# Side-chain replacements in a minibinder against an Oenococcus oeni protein

Target sequence: MQNYFKSLLKEAVDSNSTDIYLLPDEEHYQIKFHDGSRPRSFRIISKLIATKLFSFLKFRAQMNITENRRPQMGSMDWSLDKQNLSLRISTVGDFKNQETMVIRFFMIVKSTISFG

Starting binder: MMSEEDKDLAFRVVEYGYYIALRKAKPEEREAALANIREAFRITGEKTGDPELAERLFREVVA

Predicted starting complex, target first:
């Protein structure tokens, strides 16, 4: 799952997006990217893949993995190639217990760049 | 305590998730969908410290 998310995040960054949306759609999930105007479709994935991705991200962001209904937020840092990103993650479950996730990311500038 | 960006994100996920779910709800599911949406906005208002914004946004989503 780590390599899967790394690839997904790289696609979002390369497309100048700021948000990744994981939206439930029956037995599948829609992945959409957001660049400040409106979400645009990127990929459809199975519910199984989405569930594994949710658990992985919740664990890394120090969220409650077993909570899939109440709104919750988490955060984590991620190293992508030569960049450090700050990720903010928000989740909520609907009346059918299908979860939605939004991931927002920002570039981090560190003062130690002069050594690299 | 929470930044404006983090508050925006917290409400963003609730708005998108429930706006889509509400539009797909069958007539017999609509009351359950609305109850769930109302609860999600109320919880988010508590977590962000902005229950007035949560109430306003909830009304906008269900209008």
């Amino acid at each position: 799952m780590q390599n899967y998310f790394k690839s997904l995040l790289k696609e979002a960054v390369d497309s100048n997006s700021t948000d990744i949306y994981l939206l439930p759609d029956e037995e599948h999930y829609q992945i959409k990217f957001h660049d400040g105007s409106r979400p645009r479709s990127f990929r459809i994935i199975s519910k199984l893949i989405a569930t594994k991705l949710f658990s992985f991200l919740k664990f890394r962001a120090q969220m409650n993995i077993t909570e899939n209904r109440r709104p919750q937020m988490g955060s984590m840092d991620w190293s992508l190639d030569k960049q450090n990103l700050s990720l903010r993650i928000s989740t909520v479950g609907d009346f059918k217990n299908q979860e939605t996730m939004v991931i927002r990311f920002f570039m981090i500038v560190k003062s130690t760049i002069s050594f690299g | 305590m929470m930044s404006e960006e983090d508050k925006d994100l917290a409400f963003r996920v609730v708005e998108y998730g429930y706006y889509i779910a509400l539009r797909k709800a069958k007539p017999e599911e609509r009351e359950a969908a609305l109850a769930n949406i109302r609860e999600a906005f109320r919880i988010t208002g508590e977590k962000t410290g902005d229950p007035e914004l949560a109430e306003r946004l909830f009304r906008e989503v269900v209008a």

The target is a bacterial type II secretion system protein E domain-containing protein from Oenococcus oeni, possibly just one domain of it. The 63-residue binder lays its first helix across target strands bearing Tyr21, Val92, Val102 and Arg104, while its second helix meets target loops around Pro71 and Phe95.

All structures and outcomes here are computed predictions, untested by experiment. Each candidate modifies the incumbent, the best design so far. Residues are the binder's unless marked as the target's.

## Tyrosine in place of both Val13 and Ala25

First-helix Val13 nestles against target strand residues Ser90 to Val92 and Thr100 to Val102; loop residue Ala25 touches target Phe95. What do aromatic rings do here?

Prediction: The modelled interface deteriorates, with no reliable placement for the binder. Tyrosine may crowd the strands, though either replacement could be responsible.

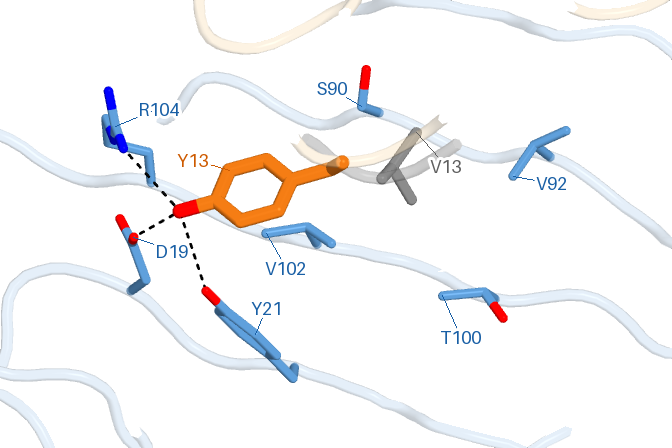
Tyrosine in place of Val13 near target Ser90, Val92 and Val102, with the old side chain gray, the new orange and target residues blue. Each close-up shows one of several predicted models, with close polar atoms joined by dashes; a bond that most other predictions lack is treated as absent in the text.

## Leucine in place of Glu29

Second-helix Glu29 touches target Phe95 and forms a salt bridge with target Lys96. How does a hydrophobic side chain compare?

Prediction: Predicted affinity decreases, and the binding arrangement is uncertain. This position probably prefers a polar or acidic group.

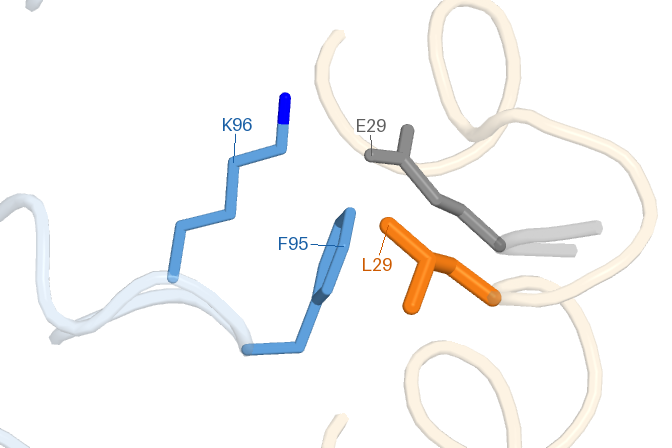
Leucine in place of Glu29, beside target Phe95 and Lys96.

## Arginine in place of Glu5 and Glu29, alanine in place of Asp8

Glu5 grazes target Arg104 and Phe106; Asp8 pairs with target Arg104, and Glu29 with target Lys96. What follows from changing these charges?

Prediction: A large predicted loss, without dependable contacts. Removing acids and adding arginines near positive target residues plausibly turns attraction into repulsion.

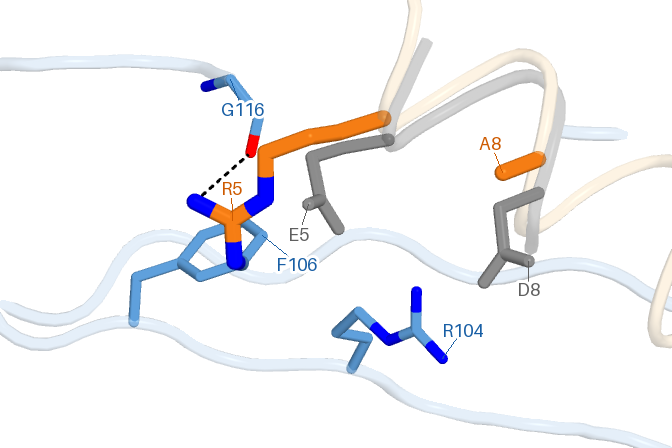
Arginine in place of Glu5 and alanine in place of Asp8, near target Arg104 and Phe106.

## Aspartate in place of Val13, isoleucine in place of Val14, tyrosine in place of Glu29

Both valines touch target Val92, while Glu29 meets target Phe95 and Lys96. How does this combination fare?

Prediction: It is predicted to be severely damaging, and the geometry is unresolved. Burying aspartate's charge against the strands is one possible cost.

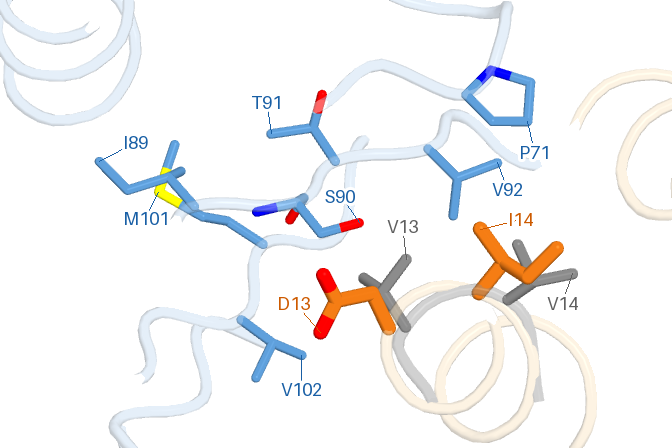
Aspartate in place of Val13 and isoleucine in place of Val14, overlaid on the incumbent's pose near target Pro71 and Val92.

## Tyrosine in place of Gly17, phenylalanine in place of Ala40

First-helix Gly17 scarcely reaches target Thr100, and second-helix Ala40 rests on target Pro71. What does added bulk do?

Prediction: The pair is predicted to be deleterious. No trustworthy arrangement emerges, perhaps because one or both rings lack room.

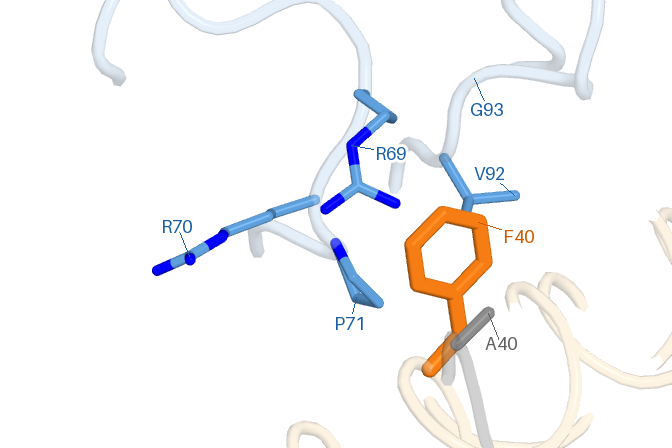
Phenylalanine in place of Ala40, near target Arg69, Pro71 and Val92.

## Serine in place of Ala25

Ala25 leans on target Phe95 from the loop between the helices. Does a hydroxyl matter?

Prediction: Serine is predicted to be neutral, so the starting design remains the incumbent. The contact persists, suggesting either small side chain fits, while Asn36 shifts its hydrogen bond from the backbone of target Phe95 to that of target Gly93.

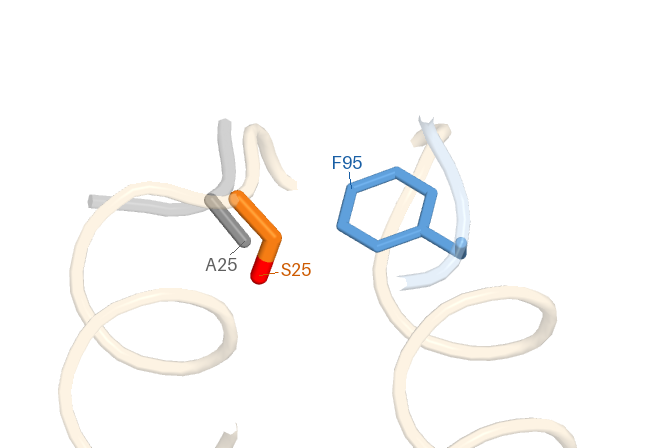
Serine in place of Ala25, beside target Phe95.

## Tryptophan in place of Val13 and Ile43, phenylalanine in place of Tyr16

Val13 faces the strands, Tyr16 contacts target Tyr21 and Pro39, and Ile43 meets target Arg70 and Pro71. How are these aromatics received?

Prediction: A predicted loss, with the binder's position in doubt. Tryptophan may be too large at position 13, but its effect is not isolated.

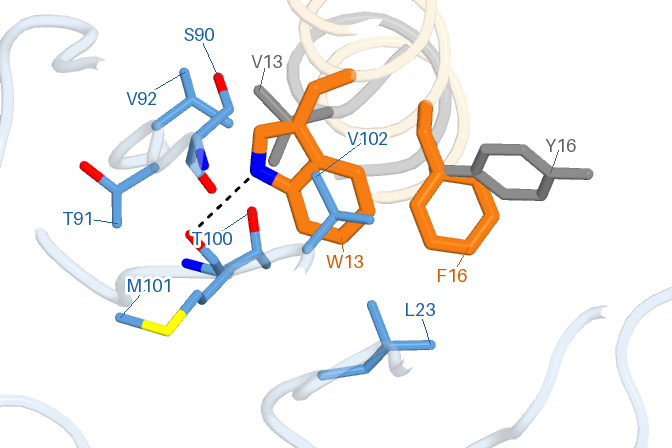
Tryptophan in place of Val13 and phenylalanine in place of Tyr16, near target Leu23, Val92 and Val102.

## Glycine in place of Arg12, arginine in place of Glu29

Arg12 hydrogen-bonds to target Tyr21 but lies near the similarly charged target Arg104; Glu29 pairs with target Lys96. Where does the balance fall?

Prediction: Predicted affinity decreases sharply, leaving no credible contacts. Glycine may loosen the helix, and Arg29 may repel target Lys96.

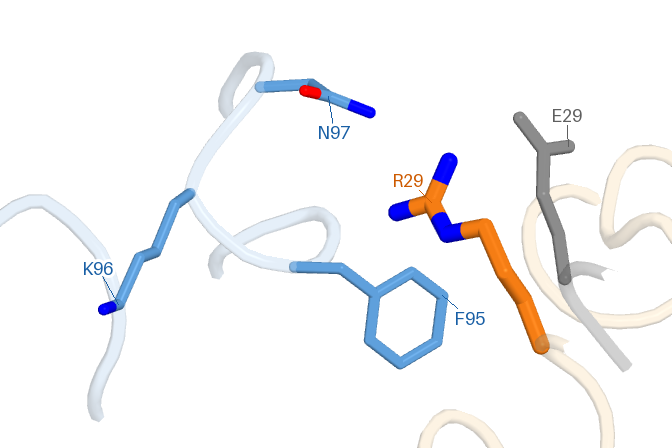
Arginine in place of Glu29, near target Phe95, Lys96 and Asn97.

## Serine in place of Ala21, lysine in place of Ala32, arginine in place of Asn36

Ala21 touches target Asp94, and Ala32 skims target Phe95. Asn36 contacts both target residues, hydrogen-bonding to the latter's backbone. How does this target loop respond?

Prediction: The modelled interface improves, and this candidate becomes the incumbent. Ser21 adds contact with target Phe95, which Lys32 only brushes. Arg36 lies against target Arg69 despite their like charges, hydrogen-bonding to target Asn97 and the backbone of target Asp94.

Elsewhere, Glu39 gains a salt bridge with target Arg69 and Lys47 a hydrogen bond to target Pro71's backbone, while Met2 leaves target Met73. This polar network may explain the gain, though no single replacement can be credited.

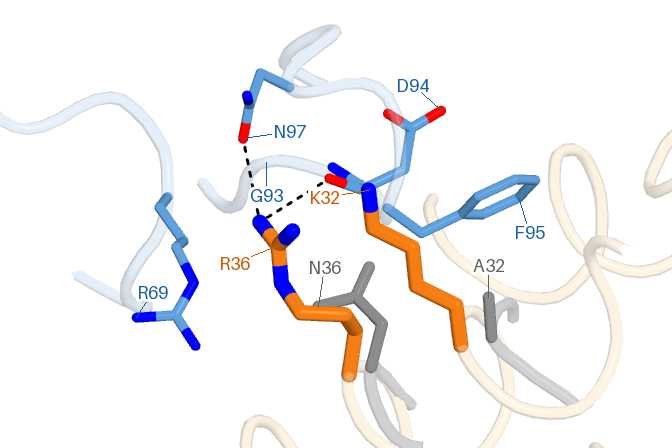
Arginine in place of Asn36 and lysine in place of Ala32, near target Arg69, Asp94, Phe95 and Asn97.

## Alanine in place of Asp8 and Ile43, tyrosine in place of Leu9

Asp8 pairs with target Arg104, and Ile43 covers target Arg70 and Pro71. Leu9 sits among target Met73, Arg88, Ser90, Val102 and Arg104. What does redistributing bulk do?

Prediction: The modelled interface deteriorates greatly, with no clear binding mode. Crowding, a missing salt bridge and reduced packing could all contribute.

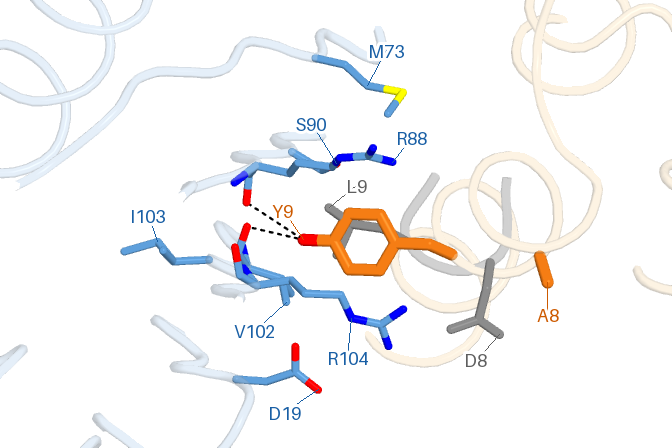
Tyrosine in place of Leu9 and alanine in place of Asp8, near target Met73, Arg88 and Arg104.

## Glutamine in place of Gly17, tryptophan in place of Ala33

Gly17 hardly touches target Thr100, and Ala33 contacts target Phe95. What comes of longer side chains?

Prediction: A predicted loss. Gln17 touches target Val92 and hydrogen-bonds to target Thr100 and target Gln98's backbone, while Trp33 covers target Asp94 to Lys96. Among other shifts, Ser21 loses target Asp94 and Phe95. These contacts do not clearly explain the outcome.

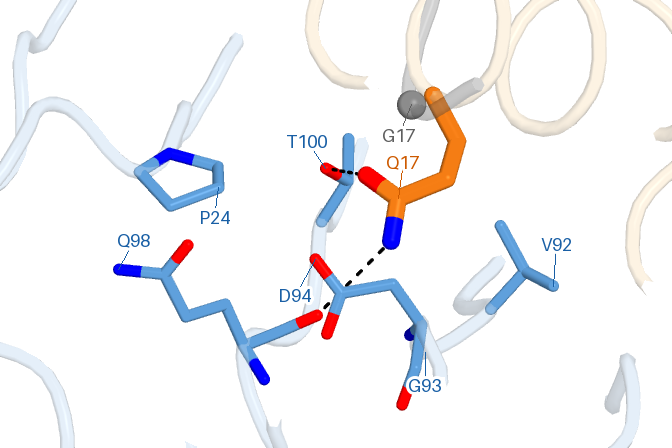
Glutamine in place of Gly17, near target Val92, Gln98 and Thr100.

## Glutamine in place of Val13, isoleucine in place of Ala33

Val13 adjoins target Val92 and Val102, and Ala33 adjoins target Phe95. How do an amide and a branched hydrocarbon compare?

Prediction: They are predicted to be strongly deleterious, and the contacts are uncertain. Glutamine may be too long and polar for valine's niche.

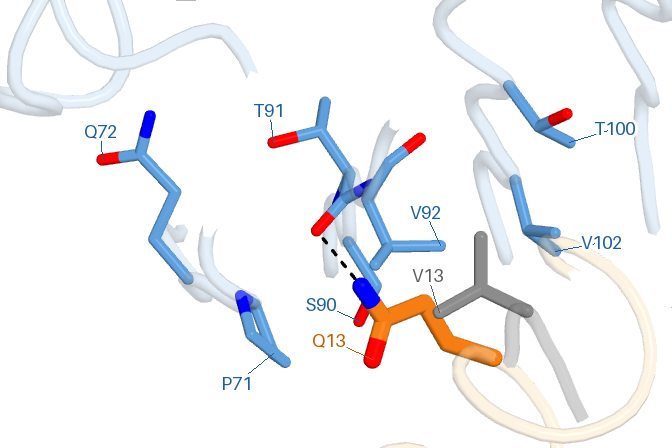
Glutamine in place of Val13, near target Ser90, Val92 and Val102.

## Glycine in place of Ala40

In the incumbent, Ala40 only grazes target Pro71 and Val92. Does one methyl group matter?

Prediction: A large predicted gain makes this the incumbent. Gly40 just brushes target Pro71, Arg36 adds a hydrogen bond to target Gly93's backbone, and Ser21 loses target Phe95. Glycine usually destabilizes helices, but here it may let the helix settle closer; the contacts explain little of so large an effect.

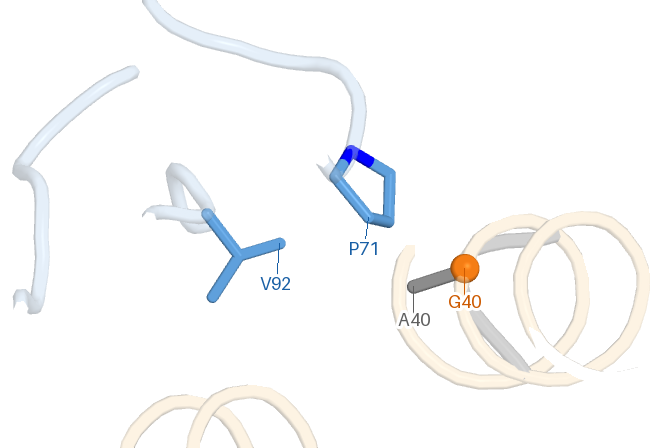
Glycine in place of Ala40, beside target Pro71 and Val92.

## Leucine in place of Val14, aspartate in place of Glu29

Val14 now touches target Pro71 and Val92; Glu29 still meets target Phe95 and Lys96. What do two conservative replacements do?

Prediction: Predicted affinity increases, and both are carried forward. Leu14 keeps the same partners, perhaps filling the space better. Asp29 retains target Phe95 but not the salt bridge, which therefore seems dispensable here, and Lys24 loses a hydrogen bond to target Pro24's backbone. The two contributions cannot be separated.

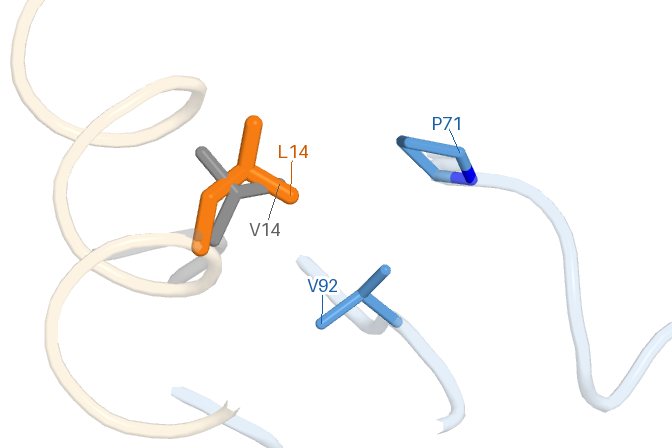
Leucine in place of Val14, beside target Pro71 and Val92.

## Tyrosine in place of Val13, glutamine in place of Ala25

Val13 still lies on the strands, and Ala25 on target Phe95. How does this incumbent take the pair?

Prediction: Predicted affinity decreases steeply, without a convincing placement. Tyrosine's bulk is again a plausible cause, though glutamine may contribute.

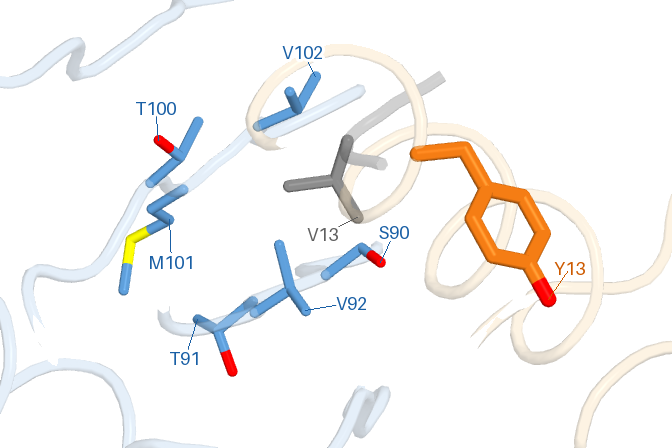
Tyrosine in place of Val13, overlaid on the incumbent's pose near target Val92, Thr100 and Val102.

## Glutamine in place of Val13, tyrosine in place of Lys24

Val13 contacts target Val92 and Val102, while first-helix Lys24 forms a salt bridge with target Asp25. What happens when both change?

Prediction: The pair is predicted to be highly damaging, and the binder's orientation is unsettled. A buried amide and the lost charge pairing are likely costs.

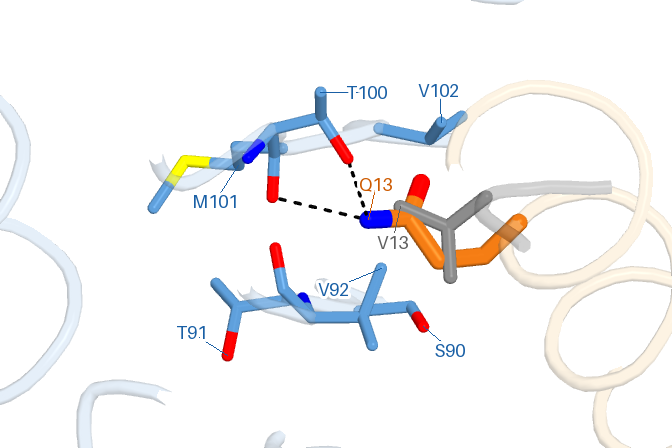
Glutamine in place of Val13, near target Ser90, Thr100 and Val102.

## The final design and what the target wants

The best design carries Leu14, Ser21, Asp29, Lys32, Arg36 and Gly40, giving a confidently modelled interface and a large predicted gain over the start.

Final binder: MMSEEDKDLAFRVLEYGYYISLRKAKPEDREKALARIREGFRITGEKTGDPELAERLFREVVA

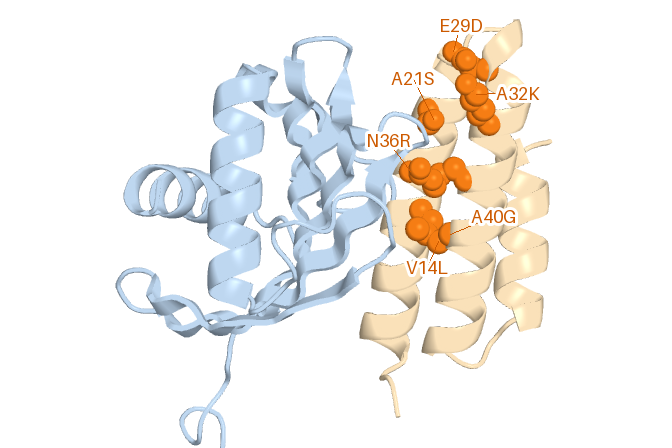
The final complex, with the target pale blue, the binder pale orange and side chains that differ from the start as orange spheres.

On the first helix, the predictions favor aliphatic Leu9, Val13 and Leu14 against the target's strands, with Arg12 and Tyr16 meeting target Tyr21. Complementary charges flank this patch: Asp6, Asp8 and Lys24 pair with target Arg88, Arg104 and Asp25, respectively.

On the second helix, they favor an acid at position 29, glycine at 40 and hydrophobic Ile43 beside target Pro71. They also favor a polar network in which Arg36 bonds to target Gly93, Asp94 and Asn97, and Glu39 pairs with target Arg69.

The predictions discourage leucine at position 29. Every candidate with an aromatic or polar residue at 13, a larger residue at 17, alanine at 8 or arginine at 29 also brings a predicted loss, although always alongside other replacements. Close fit appears to matter more than additional contacts.